The target is a STAS/SEC14 domain-containing protein from Azospirillum thermophilum.

Target sequence: MGAVSIETPTWGLHVHLEGELSLEERDEMARRVEQACLALAGRGTPWSSLLELDGFQVDRFRPEVVVRLMRLGRDCGHVRMALVMTDWTWACRFADAMIAAGTDDQVRIFVVPEITPDHCTSAMDWVLYGGALPLVSRAA

Starting binder sequence: MEFSEEDEVFYNAVFFQVAIAVKRNNWEQIKELMEEFGIDKEELKEIVDYFMDKEGDKNPHMKKVYEEVKKFL

Co-folded model of the target and the binder:
């Protein structure tokens, strides 16, 4: 059983997924995200998202749902997504879906060994400021 | 030789953005990304080779993307 947290901070949408979801739970998560996008559209300003996805299995990935939600998000004012994941195969599947949605220019993907608050700092630079990828090791 | 965790996160983010540009057949975007990230072709080659060696056997679907990126180098 998985855990899903969906919040709408002032900058946009924060989704945290941990563990495996049944198809029914994934469909419910998709409905909650859709409702959040509609609410965020009501704010009347562009917004960003942070998605922390851990434990999602490849055989339960449905790219058509991702494409639909990305297109809805764009229609609702979504401008940037930071996608934080722990699995390269999932990351590749999401990248393909973002290209198919035509929203790949909004998305930056971060593959980390473990999702922790410390690993999300670089992702938040993209969410908040839309700048270049974090260059911490290069800037030093 | 190992990358630090911070270097590896930076390098995988660079790789994914370049891979997306390759899938769109947009080599000009790759040049812009390299300027934005502050890397040259040699550094990009090292990044691509690192992930191809490390993840290529684990991610057959990404091996084709790795091969396409190397064509731009």
């Amino acid at each position: 059983m998985g855990a899903v947290s969906i919040e709408t901070p002032t900058w946009g949408l924060h989704v945290h997924l941990e563990g495996e979801l049944s198809l029914e739970e994934r469909d419910e998560m998709a409905r909650r995200v859709e409702q959040a996008c509609l609410a965020l559209a009501g704010r009347g300003t562009p917004w960003s998202s942070l998605l922390e996805l851990d434990g999602f299995q490849v055989d339960r990935f449905r790219p058509e749902v991702v494409v639909r939600l990305m297109r809805l998000g764009r229609d609702c004012g979504h401008v940037r997504m930071a996608l934080v994941m722990t699995d390269w195969t999932w990351a590749c599947r999401f990248a393909d879906a973002m290209i198919a949605a035509g929203t790949d220019d909004q998305v930056r993907i971060f593959v980390v060994p473990e999702i922790t608050p410390d690993h999300c700092t670089s992702a938040m630079d993209w969410v908040l400021y839309g700048g270049a990828l974090p260059l911490v090791s290069r800037a030093a | 030789m190992e990358f630090s965790e911070e270097d590896e996160v930076f390098y995988n983010a660079v790789f994914f953005q370049v891979a997306i540009a390759v899938k769109r057949n947009n080599w000009e975007q790759i040049k812009e990304l390299m300027e934005e990230f502050g890397i040259d072709k040699e550094e990009l080659k090292e990044i691509v080779d690192y992930f191809m060696d490390k993840e290529g056997d684990k991610n057959p679907h990404m091996k084709k993307v790795y091969e396409e990126v190397k064509k731009f180098l």

Every structure and outcome here is a computer prediction, untested by experiment.

Problem: The starting binder is the first template, the design to beat. What does I to E at position 20, in helix 1, do?

Solution: Predicted affinity falls. The mutation trades a hydrophobic side chain for a charged one, but neither design docks reliably, so contacts cannot explain the result. The template stays.

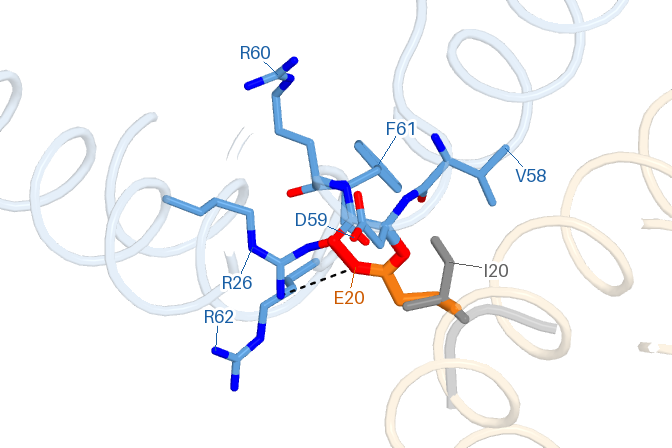
I to E at position 20 near target V58, D59 and R60, with the old binder overlaid on the new pose (old side chain gray, new orange, target blue). The close-ups each come from a single predicted structure, whose polar contacts are dashed; a bond that most other predictions lack is treated as absent in the text.

Problem: What about V to A at position 9, in helix 1, with E to R at position 36, in helix 2?

Solution: The calculation disfavors the pair, which is dropped. With placement still uncertain, neither the smaller side chain nor the reversed charge can be blamed.

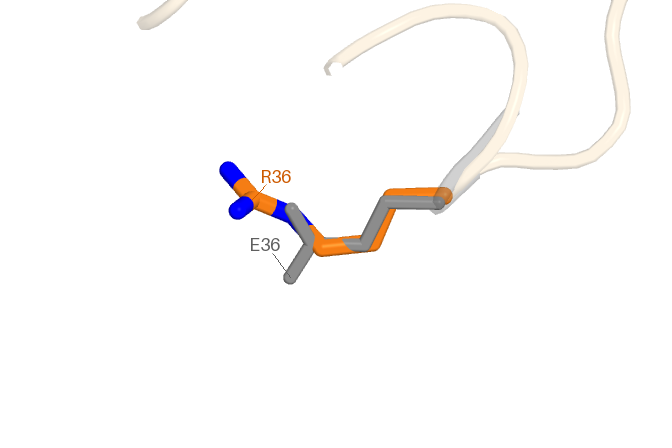
E to R at position 36, old binder overlaid on the new pose, with no target residue close enough to draw.

Problem: How does I to Y at position 20 fare?

Solution: Predicted affinity is essentially unchanged, and the template stays. An aromatic ring seems better tolerated here than a carboxylate, though there is still no dependable pose.

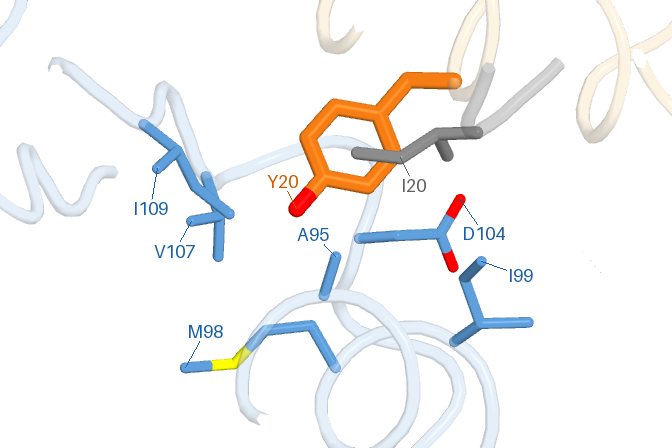
I to Y at position 20 beside target A95, I99 and D104.

Problem: This round combines Q to G at position 17, R to H at 24, E to V at 36 and M to W at 62, spanning helices 1, 2 and 4. What follows?

Solution: The variant is predicted to bind worse and is discarded. Glycine can destabilize a helix, but without a trustworthy pose the cause remains open.

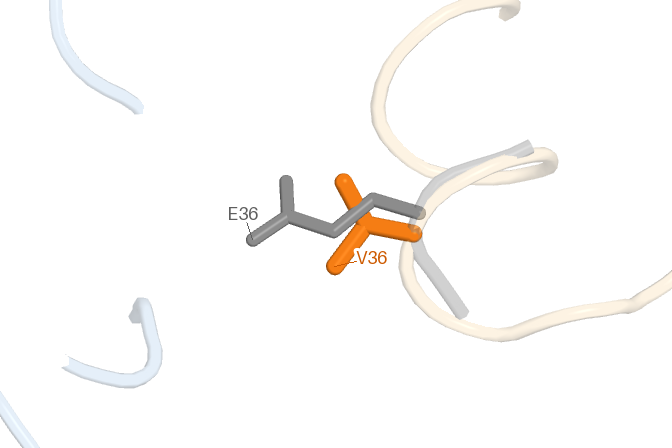
E to V at position 36, old binder overlaid on the new pose, with no target residue in drawing range.

Problem: Helix 1 takes F to Y at position 10 and A to S at position 13. What is the effect?

Solution: Predicted affinity rises, and this becomes the template. A well-defined pose appears, with binder Y10 against target L135. Binder S13 rests on target F110 and hydrogen bonds to the backbone of I109 in the same strand. Each mutation adds a hydroxyl, and the serine's may help locate the helix, but neither is tested alone.

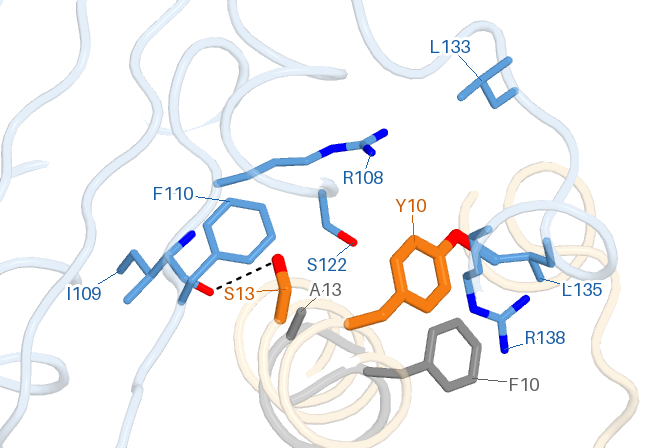
F to Y at position 10 and A to S at 13, with target I109, F110 and L135.

Problem: What comes of E to G at position 36?

Solution: It is computed to be favorable and is kept. Binder E36 forms a salt bridge with target R108, whereas G36 only grazes target L133 and L135. Elsewhere, binder V65 gains contact with target C92. Removing the side chain may let the binder settle differently, although the local contacts do not explain the gain.

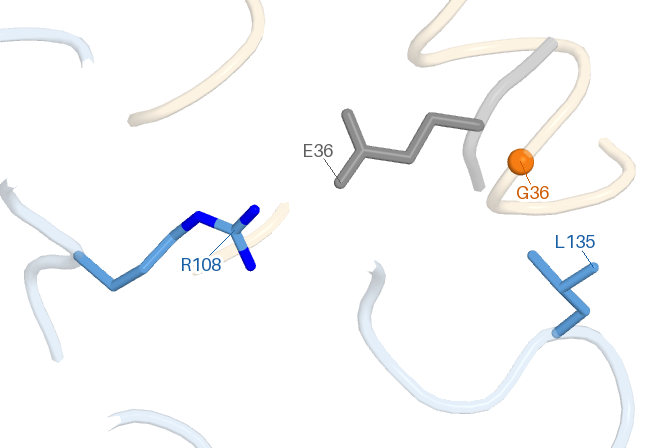
E to G at position 36 near target R108 and L135.

Problem: Consider F to Y at position 16, in helix 1, with F to N at position 51, in helix 3. Which way does the prediction move?

Solution: Predicted affinity falls sharply, and the template stays. Binder F16 lies among target W88, A91, C92, I109 and V111, and binder F51 also packs against that tryptophan. The variant has no reliable pose. Polar groups probably suit this hydrophobic patch poorly, though either mutation could be responsible.

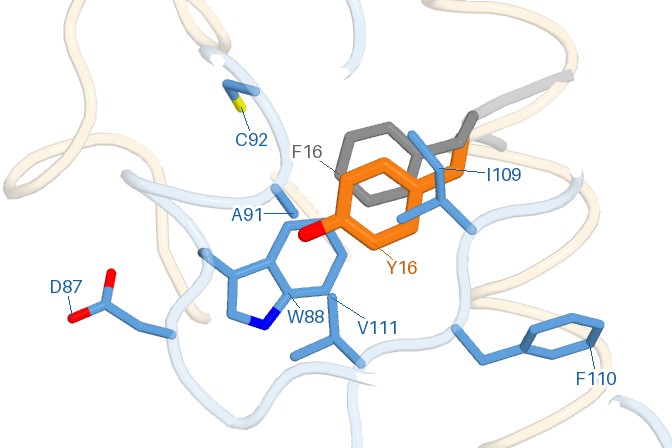
F to Y at position 16, overlaid on the earlier pose, among target W88, A91, C92, I109 and V111.

Problem: What happens with V to W at position 9, N to I at 12, S to V at 13 and G to V at 36?

Solution: The calculation strongly disfavors the set, which is dropped. In the template, binder V9 touches target F110 and V112, while binder N12 and S13 hydrogen bond to the backbone of target V111 and I109, respectively. The variant loses its defined pose. Isoleucine and valine side chains cannot make those bonds, and tryptophan may crowd the strand, but these effects cannot be separated.

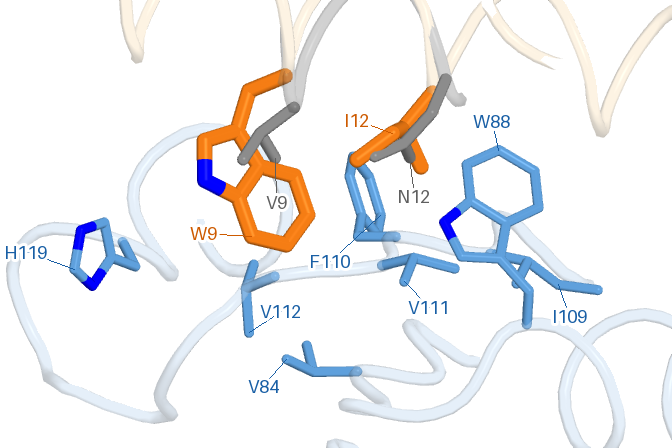
V to W at position 9 and N to I at 12, overlaid on the earlier pose, beside target F110, V111 and V112.

Problem: How does N to S at position 12, with Q to R at position 29 in helix 2, compare?

Solution: This variant is predicted to bind better and becomes the template. Like the asparagine, binder S12 touches target W88 and hydrogen bonds to the V111 backbone, though it no longer packs on V111. Position 29 has no lasting target contact either way. Binder S13 loses its hydrogen bond, and binder N59 its packing on target T89. Serine may fit the strand more comfortably, but the contacts show no clear source of the gain.

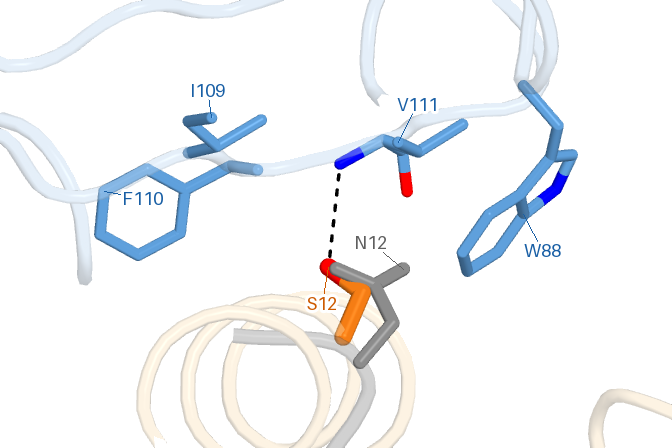
N to S at position 12 beside target W88 and V111.

Problem: Helix 3 receives E to V at position 43 and E to L at position 55. What results?

Solution: The pair is computed to be unfavorable and is not kept. Position 43 stays off the interface, and binder L55 packs against target W88 as E55 does. However, binder N59 loses its hydrogen bond to target T89, while binder H61 and M62 lose contact with target C92 and W88, respectively. Removing two negative charges may shift this flank of the binder.

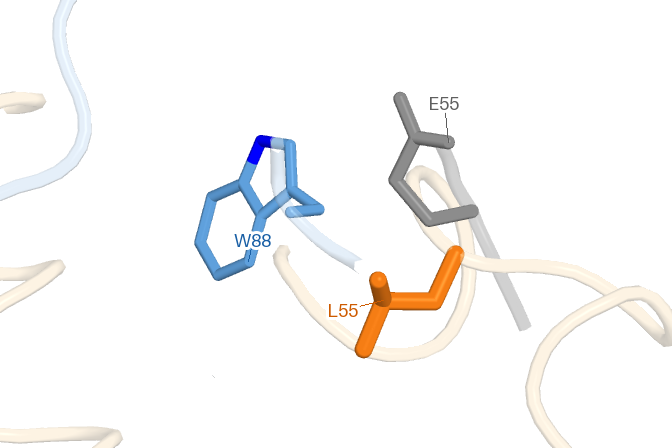
E to L at position 55 beside target W88, with the old binder overlaid on the new pose.

Problem: What does K to L at position 23, in helix 1, do?

Solution: The variant is predicted to bind far worse, so lysine stays. Binder K23 packs against target I99 and forms a salt bridge with target D96. Leucine keeps the packing but cannot pair with the acid. As this is the only mutation, the charge pair probably matters greatly.

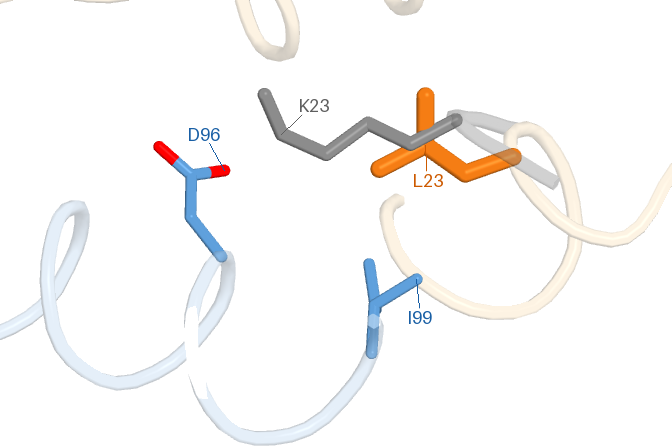
K to L at position 23 with target D96 and I99.

Problem: What is the effect of Q to E at position 17 with E to R at position 55?

Solution: Predicted affinity falls, and the template stands. Binder Q17 packs against target R108 and hydrogen bonds to it. E17 might seem a natural partner for arginine, yet it only brushes target V107 and R108. Binder R55 still meets target W88. The lost bond is a plausible cause, as is the charge reversal at 55.

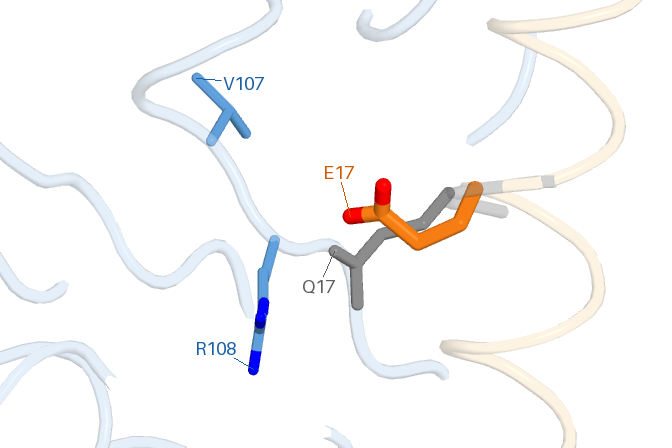
Q to E at position 17 near target V107 and R108.

Problem: How does S to P at position 12 fare alongside I to F at position 39, in a loop?

Solution: Both are dropped, as the calculation heavily disfavors them. Binder S12 bonds to the target V111 backbone, binder I39 has no persistent target contact, and the variant no longer docks reliably. Proline lacks the hydroxyl and disrupts helices, making it the likelier culprit.

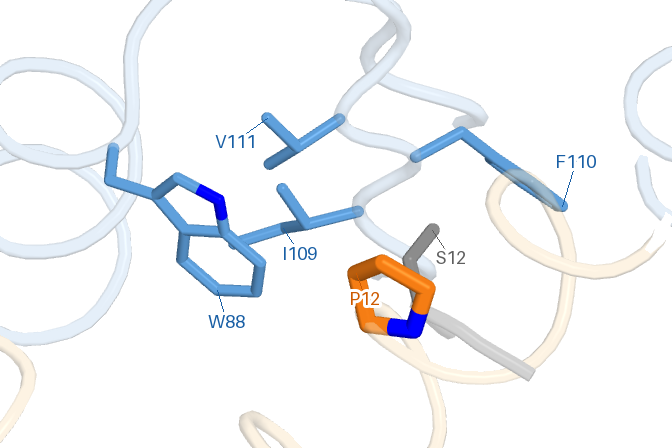
S to P at position 12 beside target W88 and V111.

Problem: This round brings V to I at position 9, F to M at 16, I to A at 20 and, in helix 2, E to D at 35. What follows?

Solution: The combination is predicted to bind worse and is set aside. Binder I9 still meets target F110 and V112, and position 35 remains off the interface. Binder M16 keeps the phenylalanine's contacts except target V111. Binder I20 spans target A95, I99 and D104, whereas A20 reaches only I99, so thinner packing may contribute.

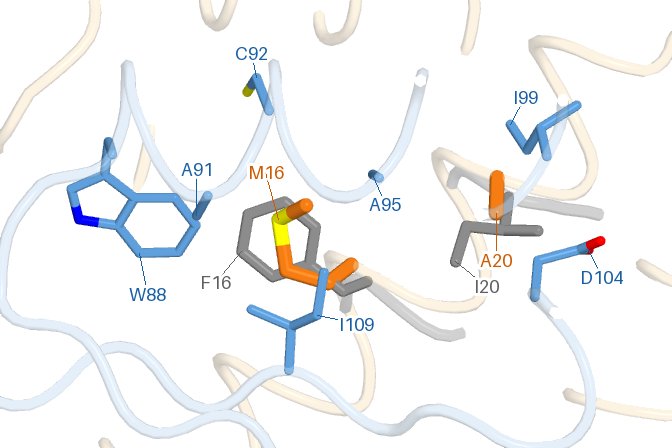
F to M at position 16 and I to A at 20, with target W88, C92, A95, I99 and D104.

Problem: What about E to D at position 6, in helix 1, with F to M at position 16?

Solution: Predicted affinity rises, giving a new template. Position 6 stays marginal, skimming target D118 and S122 instead of T121. Binder M16 again gives up target V111 but holds W88, A91, C92 and I109, and binder K23 gains target A95. Flexible methionine may fit this patch well. Its presence here suggests that the previous round's loss involves the other mutations.

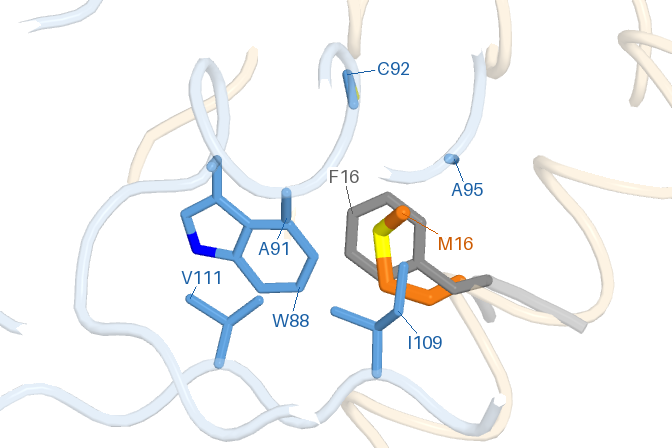
F to M at position 16 among target W88, A91, C92 and I109.

Problem: What comes of D to E at position 6, V to T at 9, Y to M at 10 and, in helix 3, V to L at 48?

Solution: The calculation favors the set, and all are kept. The restored E6 grazes target T121 and S122. Binder T9, shaped like valine, retains target F110 and V112, and position 48 stays clear of the target. Binder Y10 lies against target S137 in the template, whereas M10 packs on L135, as binder Y11 now does too. Binder K23 loses target A95, and binder H61 loses target T89. Better coverage of the leucine may explain the gain, though no mutation is isolated.

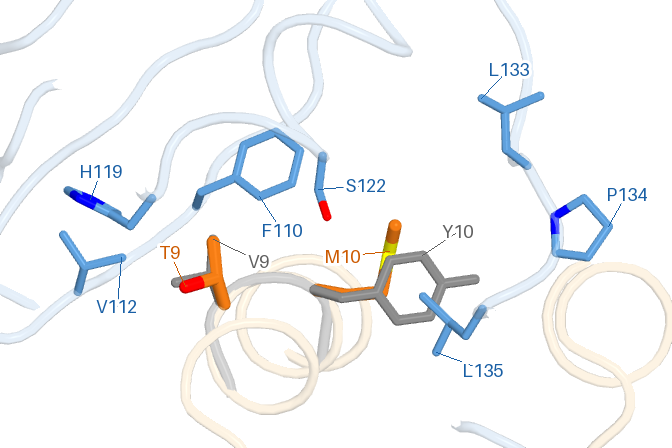
Y to M at position 10 and V to T at 9, with target F110, V112 and L135.

That round yields the best design overall, with a confidently modelled interface and far better predicted binding than the start.

Final binder sequence: MEFSEEDETMYSSVFMQVAIAVKRNNWERIKELMEGFGIDKEELKEILDYFMDKEGDKNPHMKKVYEEVKKFL

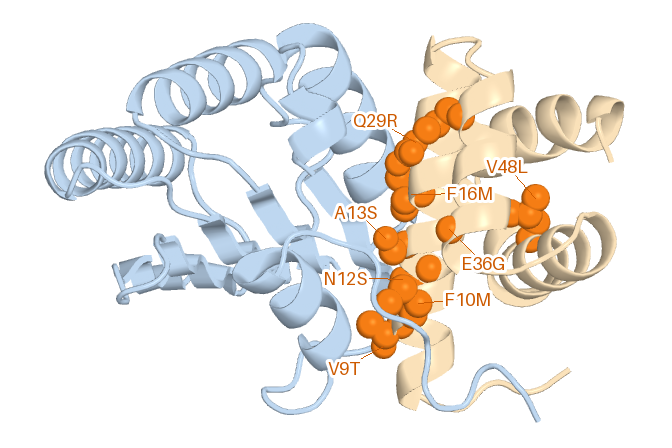
The final complex, with the target pale blue, the binder pale orange and side chains that differ from the start as orange spheres.

The predictions favor a binder whose first helix lies along the target's R108 to V112 strand and the helix beside it. Facing the strand, they favor compact side chains at binder positions 9, 12 and 13, with serine at 12 bonding to the target V111 backbone, and glutamine at 17 against target R108. Hydrophobic side chains suit position 16, in the patch around target W88 and C92, and position 20, against target A95 and I99. Binder F15, F51, E55 and M62 further surround that tryptophan, while binder M10 and Y11 cover target L135.

Positive charge is favored at binder position 23, opposite target D96, and binder R24 makes a similar salt bridge with target D104. Glycine is preferred to glutamate at binder position 36.

The clearest thing to avoid is losing the binder's charge at 23. On the weaker evidence of combined mutations, the predictions also disfavor proline or isoleucine at 12, tryptophan at 9, alanine at 20, added polarity at 16 and 51, and replacing Q17 or E55.